Minibinder design against an Acidilobus DUF302 domain protein

A tyrosine on a β-strand lay at the centre of the site on this DUF302 domain-containing protein from Acidilobus, flanked by valines and charged residues. The starting design, a 68-residue minibinder, met it with helices 2 and 3 and the loop between them. All structures and binding effects here are model predictions, and experiments might show otherwise.

Target sequence: MKKIAAEAREVVKEIRDLGYRCSEPEDVGDCLESYVELDDNVVRLVFLQPRYTDLILVKLTDEVSGCEEAIYSPRGLYVLANNPREAADAIISKAKMLIAKPRSGPS

Starting binder: MSREERLARRGARYLRRRIRRGELSPEVERKARLALRALRAARNDPGARRMGVRVVLKAARRAREELR

Predicted starting complex, target first:
């Protein structure tokens, strides 16, 4: 957990450099979490430790759940990136997709 | 403490009460829980403080609008 904390802080720094409000990563047990604001919405960032790679893995979600529940939930989007800047760019892009989805939609 | 922050604290108490009593629709409750978590995360983070305040106030407004 602690070795991904430095990466998560760098990712948040890059998100802030892109012009978005984003909270510092917080250790919540088996993962780190942060919140980013886009267009008057907030998206939860769950930083995870991948087992078989040194890539940066982040789950973007619109719900509050435990670390395990977030991993297995069908809600949200994943980012897998080589470095913090790449992660931040992907996070913002996918977060915009996540908040743009119609709720209760066409039904 | 600013006026907005006081309002956000009141909004947070309101949201926690409505959630505890099961008075919100699933979607409104989901957004309320997300906002409350964001506010907590922002309390220790000057760079995110305004975000937490804004999202809680928005969630509280949405919850009040759903009330019959």

Each candidate was made from, and compared with, the parent sequence, meaning the best design up to that point. Substitutions always refer to the binder.

1. Scoring of R30L/R40S placed its predicted binding far below the parent sequence. In helix 2, R30 had formed a salt bridge with target D62 and a hydrogen bond to its backbone, neither of which a leucine side chain can make. R40 had only grazed target E33. The candidate could not be placed reliably, and losing the D62 interactions was the likelier cause.

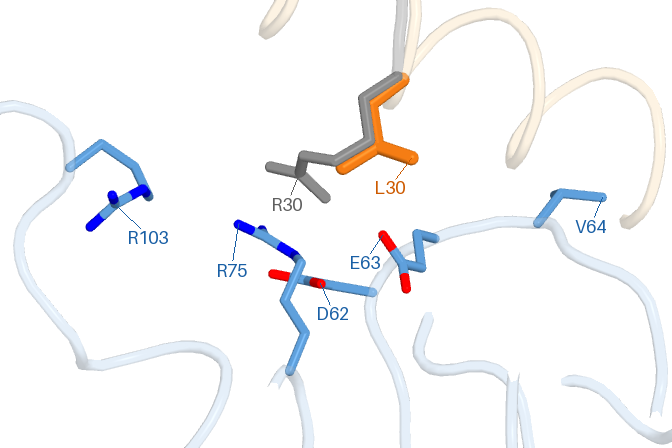
R30L overlaid on the parent's pose near target D62, E63 and R75, with the old side chain gray, the new one orange and target residues blue. Only one of the repeated predictions is pictured each time, with dashes for its possible hydrogen bonds; the discussion ignores those that don't recur across predictions.

2. The binder with D45E/A48V was a stronger predicted hit and became the parent sequence. In the loop, E45 kept the aspartate's salt bridge to target R16 and its hydrogen bond to the backbone of target E24, but no longer pressed against that acidic residue. In helix 3, A48 had rested on target S23, whereas V48 brushed target R16 and C22. Glutamate's extra reach may have eased crowding between like charges, though the two effects were not separated.

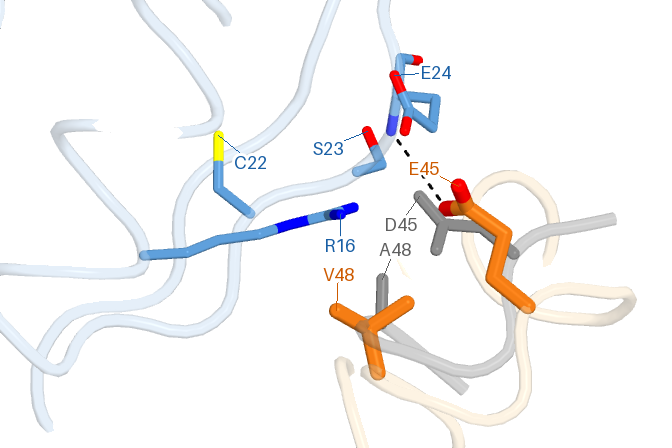
D45E/A48V with target R16, C22, S23 and E24.

3. Once R30D/A41M was in the sequence, predicted affinity was far lower, and no dependable pose emerged. Aspartate put a negative charge where R30 had paired with target D62, next to the equally acidic E63, so repulsion was plausible. Methionine also added bulk where A41 of helix 2 had sat against target Y35.

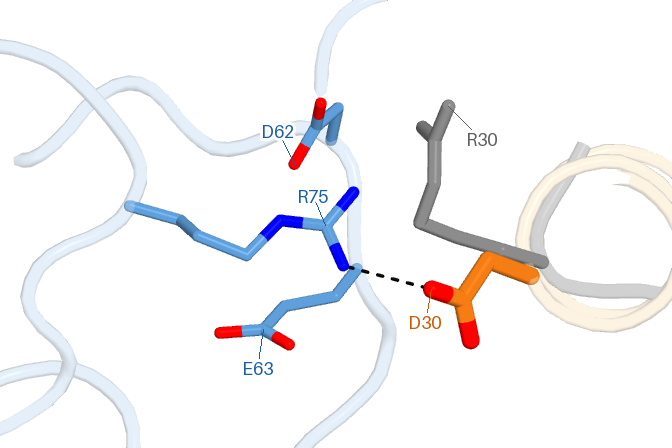
R30D with target D62, E63 and R75.

4. What E45D/K58E produced was weaker predicted binding. The shorter D45 still paired with target R16 but lost the hydrogen bond to the target E24 backbone. K58 in helix 3 had lightly touched target D40 and N41, while E58 made no lasting contact, perhaps repelled by D40. New salt bridges from binder R40 and R43 to target E33 and E26 did not compensate.

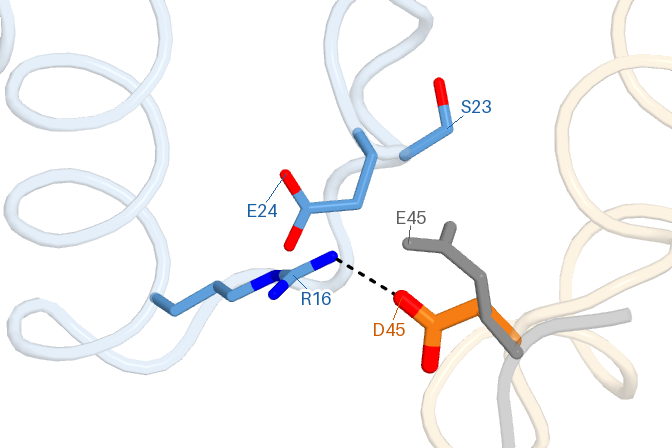
E45D with target R16, S23 and E24.

5. For E45N/K58N, the computed verdict was a large loss. Neutral N45 gave up both the salt bridge to target R16 and the hydrogen bond to target E24, and N58 only skimmed target D40. Binder R30 also lost its polar bonds to target D62, suggesting that the disturbance spread across the interface.

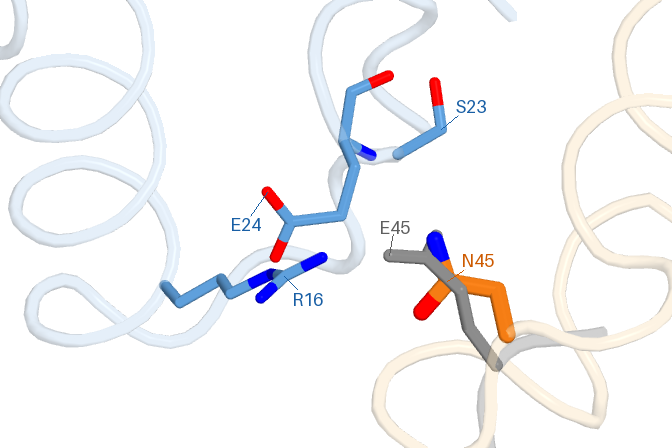
E45N with target R16, S23 and E24.

6. The L34K/M51D form was predicted to grip the target far less tightly, and its placement was uncertain. L34 in helix 2 had lain against target Y35, V42 and D62. M51 in helix 3 had spanned target R21 to S23 and Y35 to E37. Charges at these two central hydrophobic positions would probably be costly to bury.

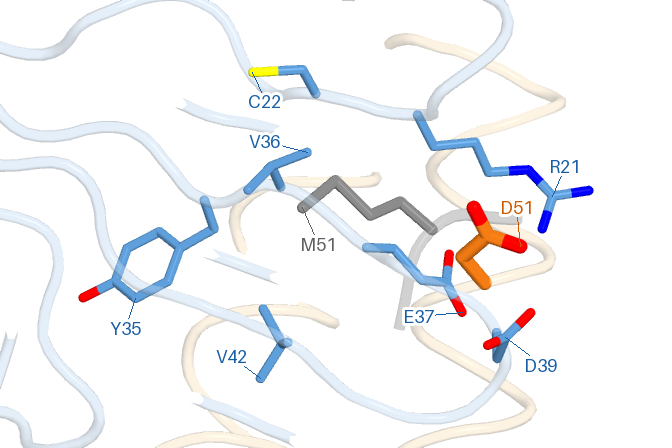
M51D overlaid on the parent's pose near target R21, Y35, V36 and E37.

7. A38P/E45Q ranked far below the parent sequence in predicted binding. Q45 kept the hydrogen bond to target E24 but, lacking a charge, lost the salt bridge to target R16. P38 touched target Y35 and V42 as alanine had, yet binder A41 came away from Y35, possibly because proline distorted helix 2.

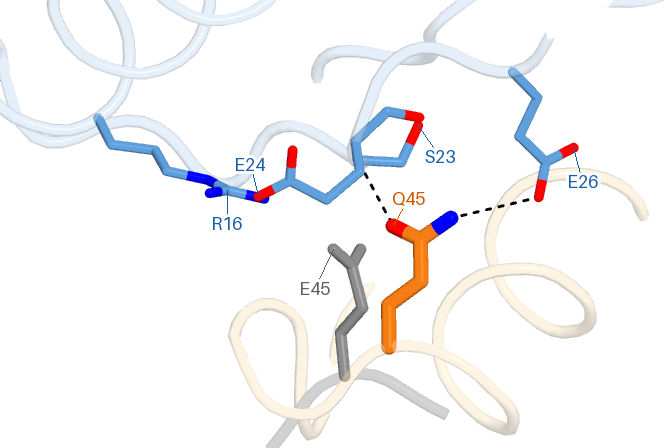
E45Q with target R16, S23, E24 and E26.

8. The binder with L34N/K58Y was a far weaker predicted hit, with no trustworthy pose. Asparagine brought a polar amide to the surface of target Y35 and V42 that leucine had covered. Tyrosine removed the positive charge near target D40, although K58 had made only light contact there.

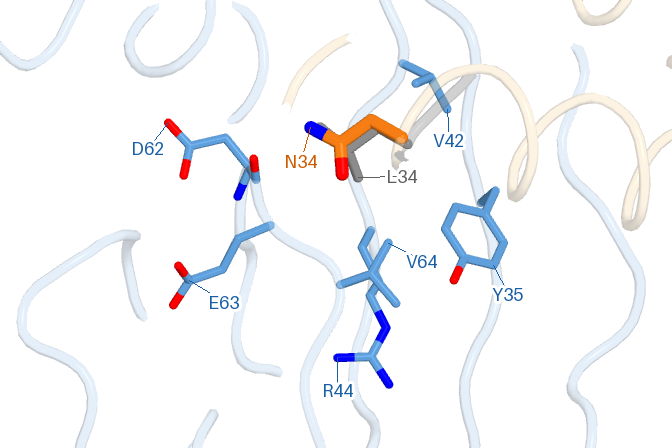
L34N overlaid on the parent's pose near target Y35, V42, D62 and V64.

9. With E27Q/L34N in the sequence, expected affinity was far lower, and the binding mode was unresolved. E27 in helix 2 had merely brushed target R103. A second large loss with N34, beside a different substitution, suggested that leucine's hydrophobic contact with target Y35 and V42 mattered.

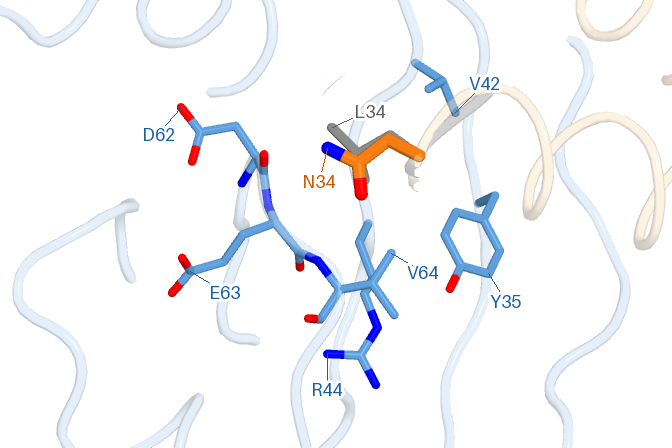
L34N overlaid on the parent's pose near target Y35, V42, R44 and V64.

10. E27Q/A38I produced far weaker predicted binding and no reliable pose. A38 had fitted against target Y35 and V42, where a larger, β-branched isoleucine may have lacked room. E27Q removed a charge near target R103 and was never tested alone, so its share remained unknown.

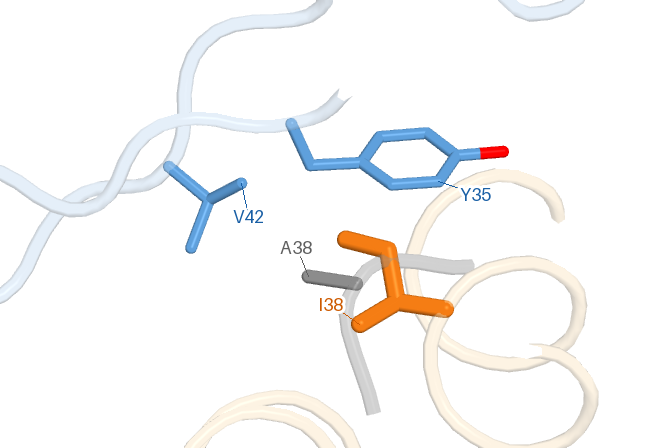
A38I with target Y35 and V42.

11. The modelled verdict on E27M/R54Q was a large loss. M27 gave up the faint contact with target R103. R54 in helix 3 had leaned on target D40, whereas Q54 just reached target R21 and E37. Binder R30 also lost its hydrogen bond to the target D62 backbone. These modest changes did not fully explain the drop.

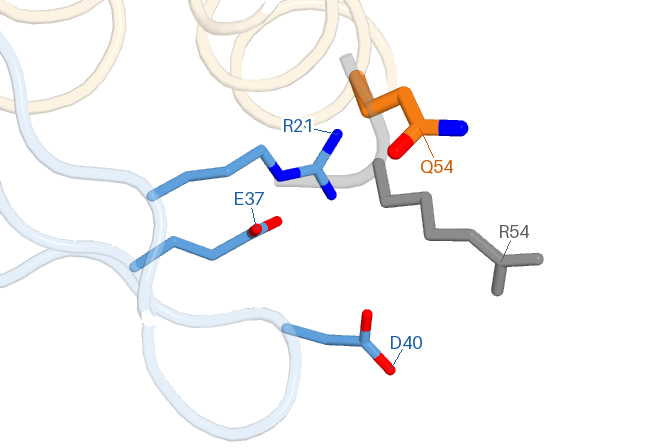
R54Q with target R21, E37 and D40.

12. The A38V/R54M form was expected to hold the target far less tightly. V38 kept alanine's contact with target Y35 but lost V42, again suggesting a poor fit for anything larger. M54 lay against target E37 and D40 without arginine's complementary charge. Binder K31 gained a salt bridge to target D62, but R30 lost its hydrogen bond to that residue.

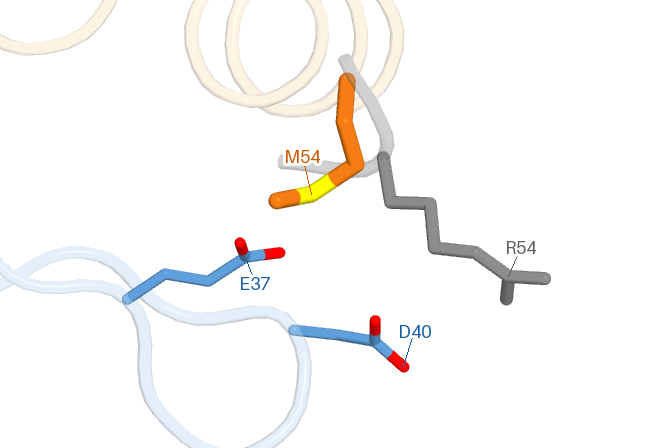
R54M with target E37 and D40.

13. Scoring of L39F/R50P placed its predicted binding above the parent sequence, and both substitutions were carried forward. Position 39 in helix 2 made no steady target contact before or after. Near the start of helix 3, where proline is often tolerated, P50 grazed target R21 and removed the like charge that R50 had held nearby. Binder R40 also gained salt bridges to target E26 and E33. Relief of repulsion was a plausible reason, but an indirect effect of F39 could not be excluded.

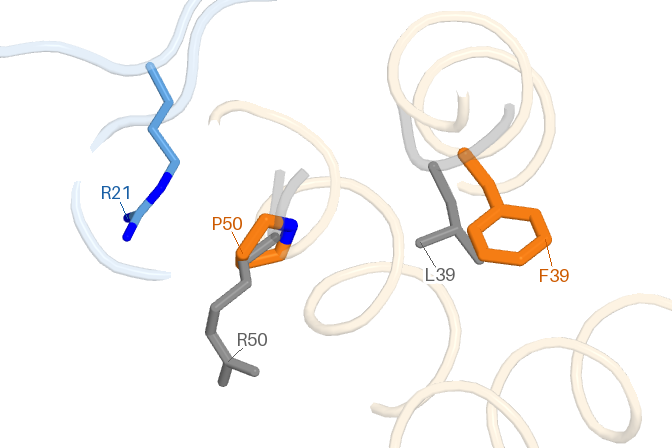
L39F/R50P with target R21.

14. The binder with L34I/P50Y was a much weaker predicted hit. I34 met the same target residues as leucine (Y35, V42, D62 and V64), and Y50 touched target R21 lightly, as proline had, along with E37. Elsewhere, binder R40 lost target E33, and the backbone of binder G47 lost a hydrogen bond to target R21. The substituted residues' own contacts offered little explanation, though altered helix geometry was possible.

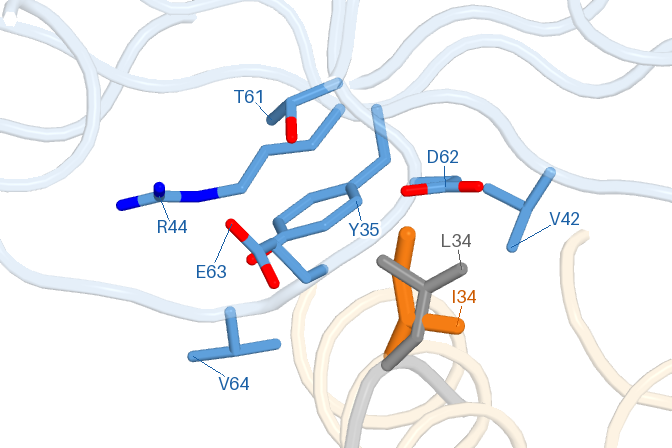
L34I with target Y35, V42, D62 and V64.

15. Once R33E/V48A was introduced, predicted affinity was much lower. In helix 2, R33 had rested on target V64, which the glutamate hardly reached. V48 had covered target C22 and S23, while the smaller alanine held no stable contact. Both R40 salt bridges and the G47 hydrogen bond disappeared, although the backbone of binder P50 now bonded to target R21.

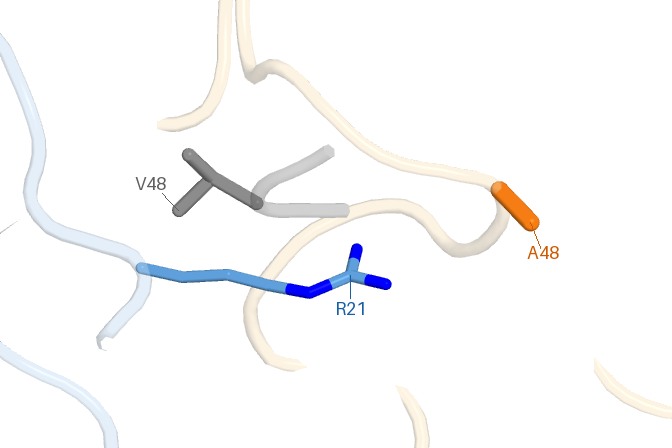
V48A near target R21, with the parent binder overlaid on the new pose.

16. V48I/M51I produced much weaker computed binding. I48 left target C22 and S23 and only grazed R16. I51 kept target Y35 and E37 and gained R21, but lost V36 and V42, perhaps for want of methionine's flexible reach. Binder L34 also lost target V64, and both R40 salt bridges broke.

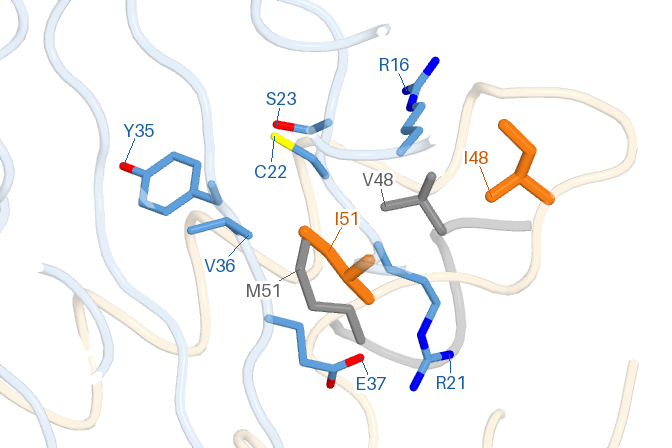
V48I/M51I with target R16, R21, C22, S23, Y35, V36 and E37.

17. For R37Y/R54H, the predicted verdict was roughly neutral, and the parent sequence was kept. In helix 2, Y37 preserved arginine's contacts with target Y35 and V64, losing a salt bridge to target E33 but also a like charge near target R44. H54 similarly gave up a salt bridge to target E37 along with a like charge near target R21. Lost attraction and relieved repulsion may have cancelled.

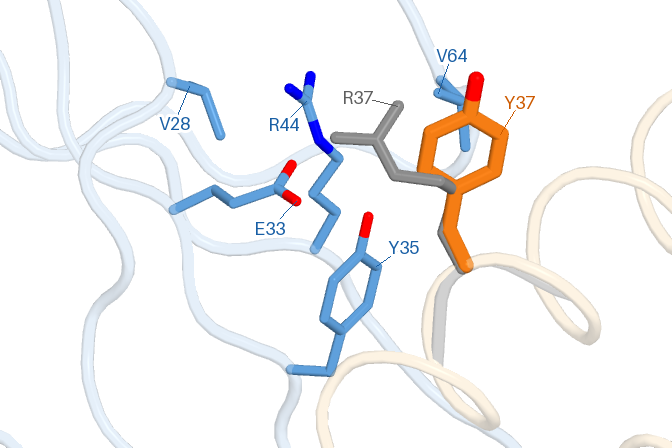
R37Y with target E33, Y35, R44 and V64.

The best design was candidate 13, carrying L39F/D45E/A48V/R50P. Its predicted binding was far better than that of the starting design, and its interface was modelled with confidence.

Final binder: MSREERLARRGARYLRRRIRRGELSPEVERKARLALRAFRAARNEPGVRPMGVRVVLKAARRAREELR

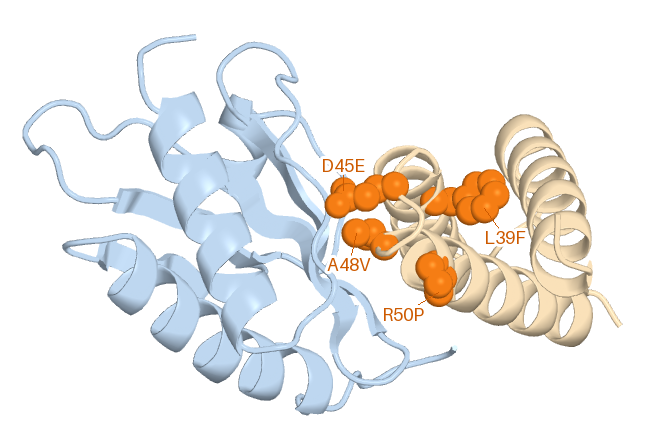
The final complex, with the target pale blue, the binder pale orange and side chains that differ from the start as orange spheres.

Because substitutions came in pairs, preferences at single positions remained inferences. The predictions favored a hydrophobic centre over target Y35 and V42, built from binder L34, a small A38 and a flexible M51, with A41 and V55 alongside and V48 on target C22 and S23. Around it they favored complementary charges: binder R30 at target D62, E45 at target R16, R40 at target E26 and E33, and K58 near target D40. Proline at 50 was preferred to arginine beside target R21, in combination with F39, while Y37 and H54 were tolerated together. The changes to avoid, on these predictions, were loss of charge at 30 or 45, polar residues at 34 or 51, and anything larger than alanine at 38. Even isoleucine at 34, 48 or 51 appeared only in candidates with much weaker predicted binding.